# Reading a minibinder's interface with a DUF1905 protein

A tryptophan in a loop offers its broad indole ring to the binder at this site, with phenylalanines and a few charged side chains nearby. The target is a DUF1905 domain-containing protein from an Acidimicrobiia bacterium, and the binder is a 69-residue miniprotein. Every structure and binding outcome here is a computational prediction, and none comes from an assay.

Target sequence: MTDRDGGAGYSFSGRLFQTETEAAWVFVGLPAEAADEIAEATTPGRGFGSIRVTARIGSTEWQTSLFPSREFGTYLLPIKRAVRERERIDTGESADVWICLIEQ

Starting binder: DREFEIQLNWFKNLFVAFFGPSERQVRRFKELLRKKMREMIRQGVDLAEMTINERLKVVREIANIVLSQ

Folding the sequences together gives this model.
Amino acid sequence: MTDRDGGAGYSFSGRLFQTETEAAWVFVGLPAEAADEIAEATTPGRGFGSIRVTARIGSTEWQTSLFPSREFGTYLLPIKRAVRERERIDTGESADVWICLIEQ
Amino acid sequence: DREFEIQLNWFKNLFVAFFGPSERQVRRFKELLRKKMREMIRQGVDLAEMTINERLKVVREIANIVLSQ
Repeated sequence: MTDRDGGAGYSFSGRLFQTETEAAWVFVGLPAEAADEIAEATTPGRGFGSIRVTARIGSTEWQTSLFPSREFGTYLLPIKRAVRERERIDTGESADVWICLIEQ
Repeated sequence: DREFEIQLNWFKNLFVAFFGPSERQVRRFKELLRKKMREMIRQGVDLAEMTINERLKVVREIANIVLSQ
């Protein structure tokens, strides 16, 4: 998988899931290798908070954040409804995701 | 103080990520969030150890207030 941009971009396939308590909260988790790259690219302290990214699925690109989760052992990427509607994807499906860190 | 701001940005960024709020709504969210965070800390909550579901409940509570304005 090649980097599409000159920045710290990462591509992966992830399955959309929703949290137990709210159907509106849909995420994908970063696979281990992408999460390791993110952790190495961030300073201590920043790795404990959210990290701003540009994300792309299909033809839709948007700005959002990665959210560290000890529960899931990785960063979670939120997939808002507008993106899901435009790309016609939902919970249980897999998507090819590209992310790139935004400099703070 | 640094940890407080890290957690504040975590919650605020989640609100932004899911709701696409206006700048005014983000400012209102942050106002209410600071009050809620101070209350939780006073009650002994370790914000850094909150689970994703606990965090989402806080975001939803405050978002419901802000978005109803």

The binder's first and third helices both meet that tryptophan, the target's Trp25. Each variant carries one swap in the binder and is compared with the parent sequence, the best design up to that point.

## 1. Leu14Gln

Leu14Gln produces much weaker predicted binding. In the parent sequence, this first-helix leucine nestles against the target's Trp25, Phe27 and Phe67. With glutamine, the model cannot place the binder reliably, probably because a polar amide is costly to bury among aromatic rings. Leucine stays.

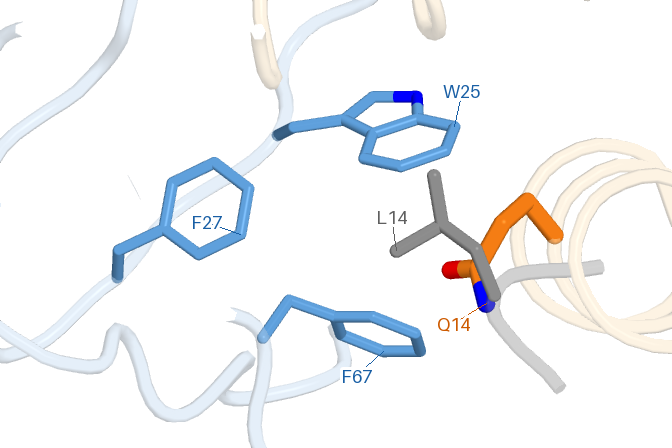
Leu14Gln beside the target's Trp25, Phe27 and Phe67, with the old side chain gray, the new one orange and target residues blue. Throughout, dashed lines are the polar contacts of just the one model drawn; a bond that most other predictions lack is treated as absent in the text.

## 2. Leu14Phe

Bearing Leu14Phe, the binder is predicted to bind less strongly. Phenylalanine reaches the same target rings, but the binder's Phe18 loses Phe27 and Lys80, and its Val59 loses Trp25. Despite gains elsewhere, the larger ring seems to disturb its neighbors, suggesting that shape matters here as well as hydrophobicity. Leucine remains.

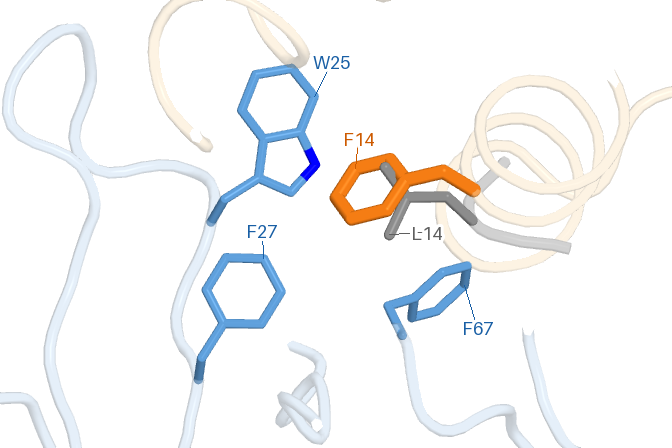
Leu14Phe with the target's Trp25, Phe27 and Phe67.

## 3. Arg60Met

Arg60Met leaves the modelled hold neither tighter nor looser. This third-helix arginine lies against the target's Trp25, and methionine does likewise while also touching Ala23. A long, flexible side chain apparently serves with or without a charge. The swap is not kept.

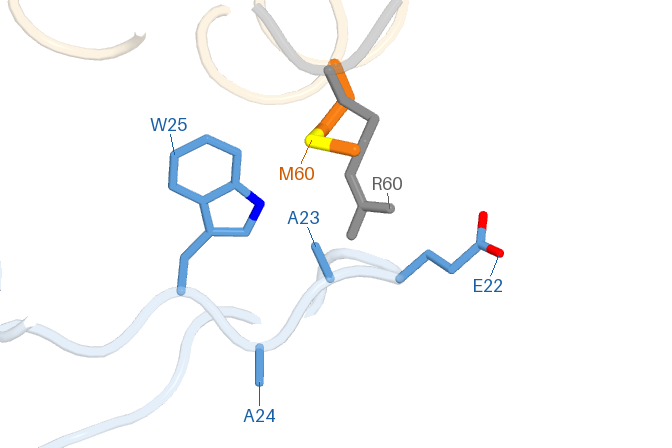
Arg60Met near the target's Glu22, Ala23, Ala24 and Trp25.

## 4. Asn13Asp

With Asn13Asp, predicted binding improves. Asparagine, on the first helix, hydrogen-bonds to the target's Ser50 and rests on Phe67. Aspartate retains both interactions and also settles against Ser50. Its carboxylate may accept the serine's hydrogen bond more strongly while offering nearly the same shape. This variant becomes the parent sequence.

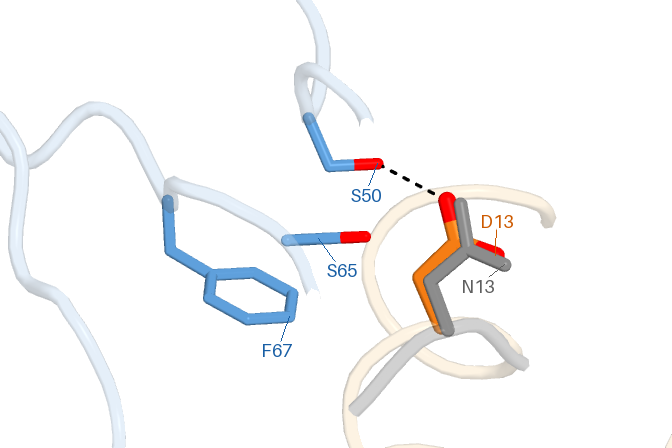
Asn13Asp with the target's Ser50, Ser65 and Phe67.

## 5. Phe18Val

Phe18Val loosens the binder's computed grip. From the first helix, phenylalanine spans the target's Trp25, Phe27, Pro78 and Lys80, whereas valine reaches only Trp25. Valine is short and, being branched next to the backbone, a poor helix former, and either trait could contribute. Phenylalanine is retained.

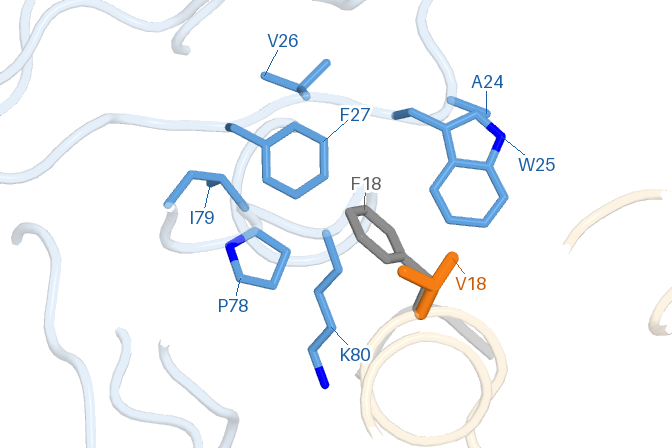
Phe18Val with target residues including Trp25, Phe27, Pro78 and Lys80.

## 6. Val59Pro

Val59Pro yields weaker binding in the model. Both side chains only graze the target's Trp25, so contacts do not explain the drop. Proline lacks the backbone hydrogen that a helix uses for bonding, and it probably strains the third helix. Valine stays.

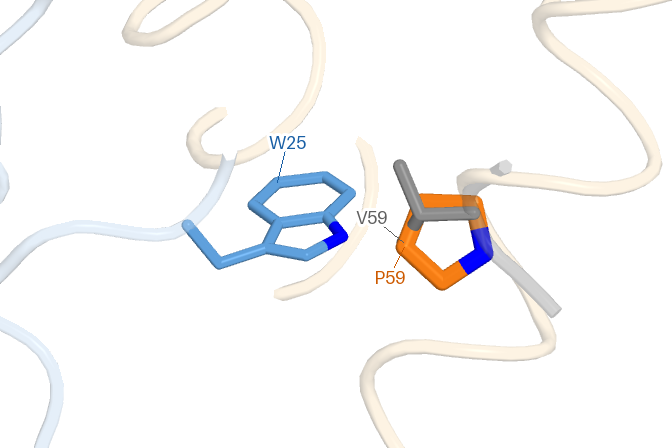
Val59Pro beside the target's Trp25.

## 7. Lys57Arg

Carrying Lys57Arg, the binder is expected to bind about as strongly as before. This third-helix lysine has no lasting contact with the target, and arginine merely brushes the target's Glu20. The binder's Asn53 picks up a hydrogen bond to the backbone of the target's Thr19, without evident benefit. The parent sequence stands.

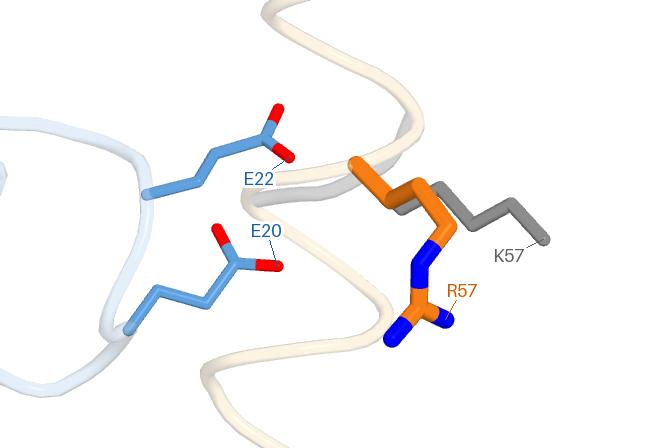
Lys57Arg near the target's Glu20 and Glu22.

## 8. Leu14Gln

Leu14Gln, now in the Asp13 background, makes the predicted hold far looser. Leucine's packing against the target's Trp25, Phe27 and Phe67 again gives way to a complex with no dependable arrangement. Aspartate next door evidently cannot compensate for a polar group in this aromatic patch, and leucine is kept.

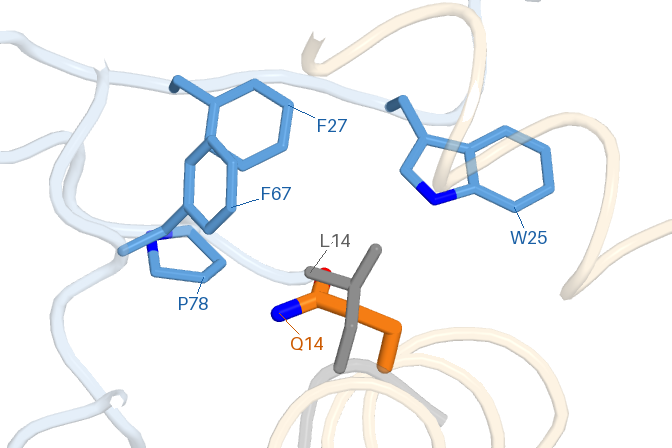
Leu14Gln among the target's Trp25, Phe27, Phe67 and Pro78.

## 9. Asn53His

With Asn53His, computed binding holds steady. Asparagine, on the third helix, skims the target's Thr19 and Glu20, while histidine forms a hydrogen bond to that glutamate. Such a bond may gain little because it replaces bonds to water. The swap is not carried forward.

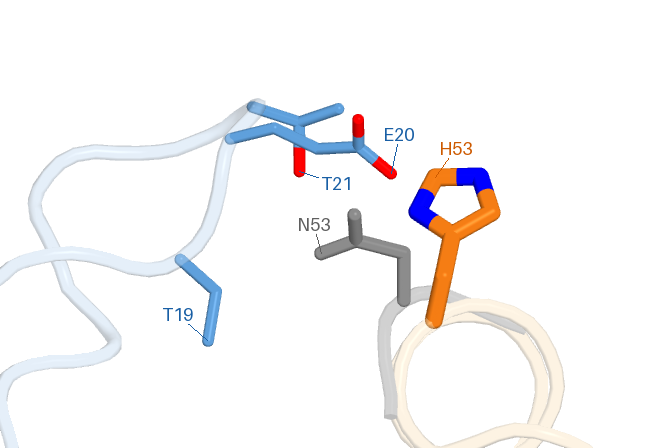
Asn53His with the target's Thr19, Glu20 and Thr21.

## 10. Leu56Phe

Leu56Phe is predicted to loosen the binder's grip. Either residue at this third-helix position sits against the target's Thr19, Trp25 and Phe27, but with phenylalanine the binder's Leu14 loses Phe27. The extra bulk may crowd the region where both helices meet the target. Leucine stays.

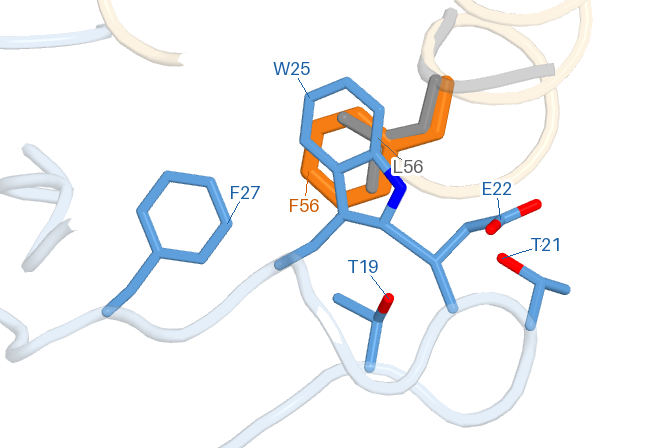
Leu56Phe with target residues including Thr19, Trp25 and Phe27.

## 11. Phe18Leu

Phe18Leu leaves predicted binding essentially unaltered. Leucine keeps the target's Trp25 but gives up Phe27, Pro78 and Lys80, just as valine does, so those lost contacts cannot alone explain valine's result. Leucine's greater size or better fit to a helix may make the difference. The parent sequence keeps phenylalanine.

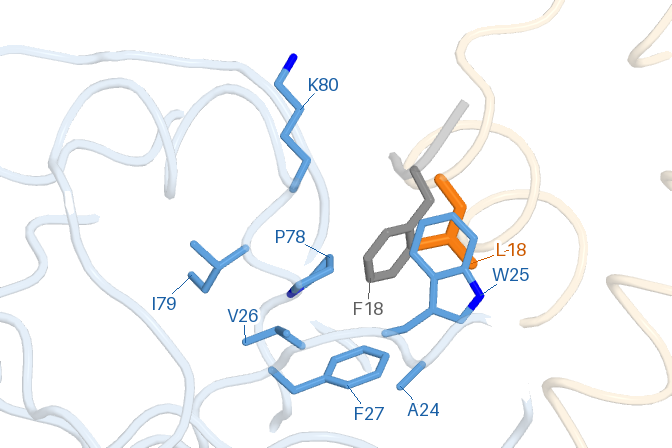
Phe18Leu with target residues including Trp25, Phe27, Pro78 and Lys80.

## 12. Gly20Asp

Bearing Gly20Asp, the binder is predicted to bind more strongly. Glycine, in the loop after the first helix, makes no consistent target contact. Aspartate lies against the target's Lys80 and forms a salt bridge with it, the likeliest source of the gain.

Other contacts shift too. The binder's Trp10 reaches Phe48, its Asp13 reaches Ser65 and its Asn53 hydrogen-bonds to Thr19, while its Leu14 loses Phe27 and its Ile52 loses Phe72 and a backbone hydrogen bond to Glu71. This variant becomes the parent sequence.

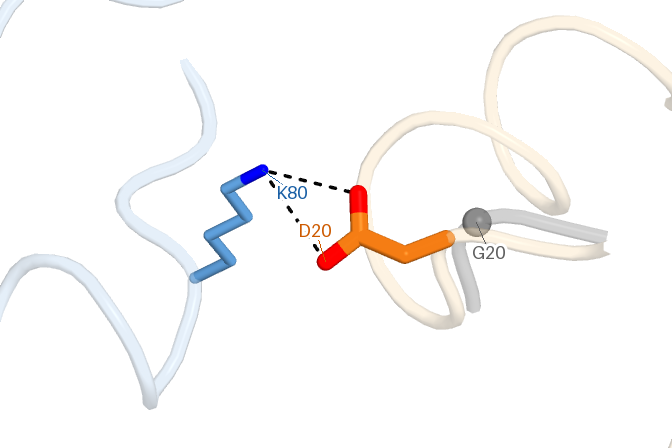
Gly20Asp beside the target's Lys80.

## 13. Asp13Glu

Asp13Glu loosens the modelled hold. Aspartate hydrogen-bonds to the target's Ser50 and touches Ser65 and Phe67, but glutamate keeps only Phe67. The charge is identical, so the extra methylene probably carries the carboxylate out of position. Aspartate remains.

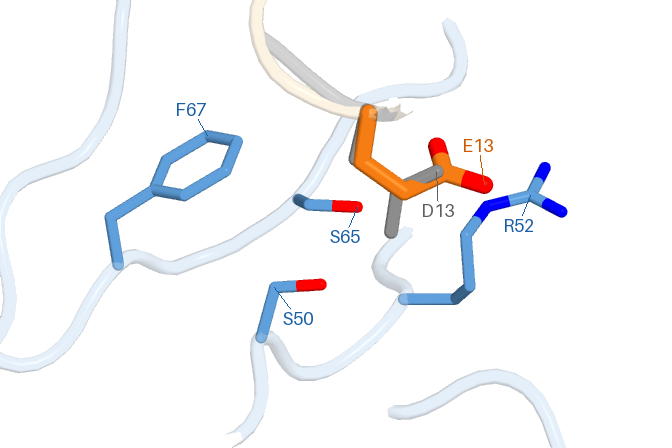
Asp13Glu with the target's Ser50, Arg52, Ser65 and Phe67.

## 14. Ile52Asp

With Ile52Asp, predicted binding stays about level. This third-helix isoleucine fits against the target's Phe27, Phe67 and Leu76. Aspartate instead hydrogen-bonds to the target's Ser69, close to the like charge of Glu71. That looks a poor trade, but the binder's Leu14 regains Trp25 and Phe27, which may help offset it. The swap is not adopted.

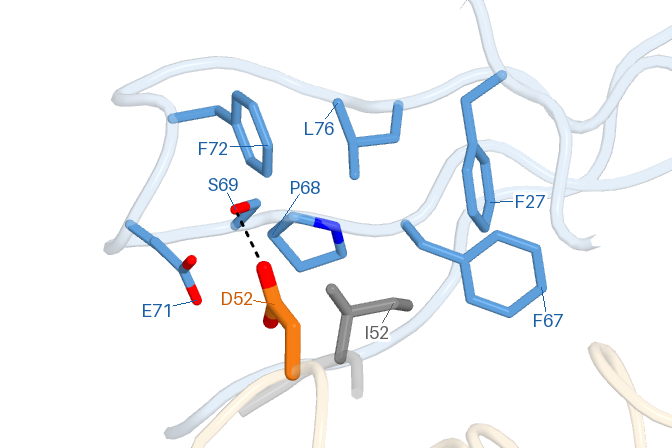
Ile52Asp with target residues including Phe27, Phe67, Ser69, Glu71 and Leu76.

## 15. Asp20Glu

Asp20Glu slackens the binder's expected grip. Glutamate preserves the salt bridge with the target's Lys80 but no longer nestles against it. The Phe48, Ser65 and Thr19 contacts that arrived with aspartate also disappear, although some earlier ones return. Charge alone seems insufficient, and the shorter side chain may seat the binder better. Aspartate stays.

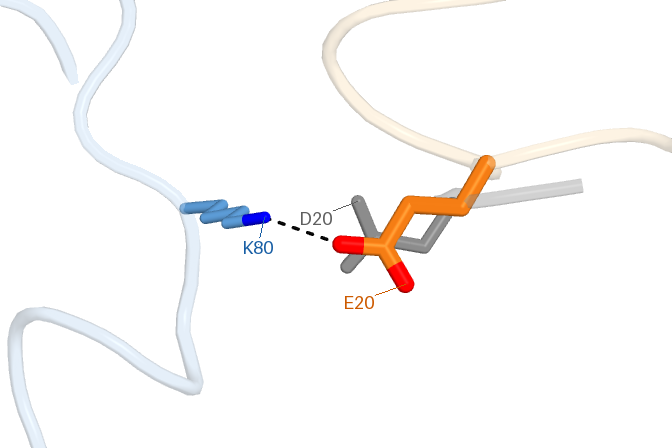
Asp20Glu beside the target's Lys80.

## 16. Ala17Tyr

Ala17Tyr results in weaker predicted binding. This first-helix alanine touches the target's Pro78. Tyrosine extends to Trp62, Thr64 and Lys80 as well, hydrogen-bonding to Trp62 and to the backbone of Pro78 and Lys80. Meanwhile the binder's Trp10 loses Phe48, its Asp13 loses Ser65 and its Phe18 loses Phe27. The large ring may displace the helix, a cost that its added contacts do not repay. Alanine is retained.

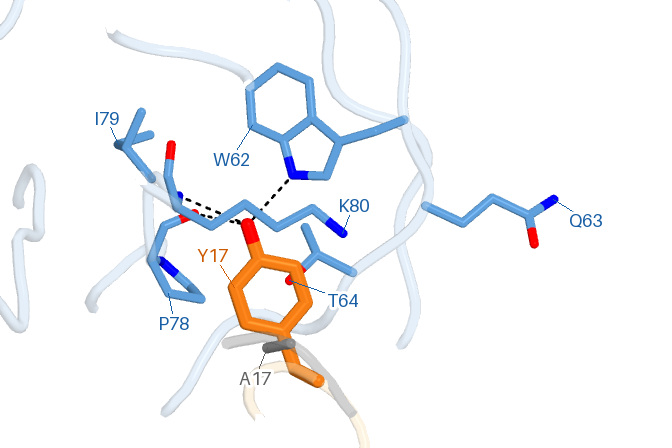
Ala17Tyr with target residues including Trp62, Thr64, Pro78 and Lys80.

## 17. Trp10Tyr

Carrying Trp10Tyr, the binder is predicted to bind more strongly. Tryptophan, on the first helix, covers the target's Phe48, Ser50, Phe67 and Pro68. Tyrosine keeps only Phe67 and Pro68 but hydrogen-bonds to the backbone of Pro68. Tryptophan makes such a bond in some less favorable variants, so the gain may reflect the smaller ring's fit together with that bond. The swap is kept.

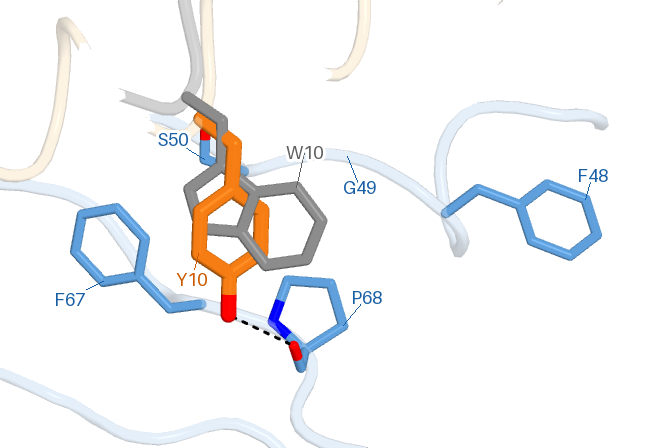
Trp10Tyr with the target's Phe48, Gly49, Ser50, Phe67 and Pro68.

## What this target wants from a binder

The best design combines Trp10Tyr + Asn13Asp + Gly20Asp. It is predicted to bind far better than the starting binder, and its interface is modelled with confidence.

Final binder: DREFEIQLNYFKDLFVAFFDPSERQVRRFKELLRKKMREMIRQGVDLAEMTINERLKVVREIANIVLSQ

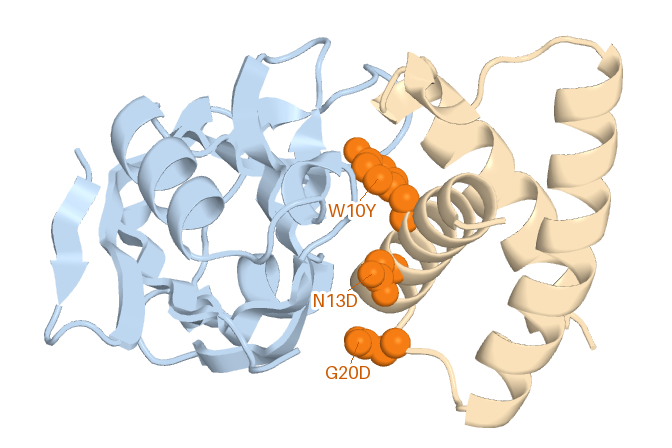
The final complex, with the target pale blue, the binder pale orange and the side chains that differ from the start as orange spheres.

The predictions favor compact hydrophobic side chains against the target's aromatic patch of Trp25, Phe27 and Phe67. That means leucine at binder positions 14 and 56, phenylalanine or leucine at 18, and a small alanine at 17, facing the target's Pro78.

Around that patch, they favor closely fitted polar interactions: the binder's Tyr10 with the backbone of the target's Pro68, its Asp13 with Ser50, and its Asp20 with Lys80. Binder positions 52, 53, 57 and 60 each tolerate the one alternative tried. The binder's Phe19 against Trp25 and its Glu49 salt bridge with Arg70 persist, but their value is untested.

Above all, the predictions argue against glutamine at binder position 14. They also disfavor aromatic bulk at 14, 17 or 56, valine at 18, proline at 59 within the third helix, and lengthening the aspartate at 13 or 20 to glutamate.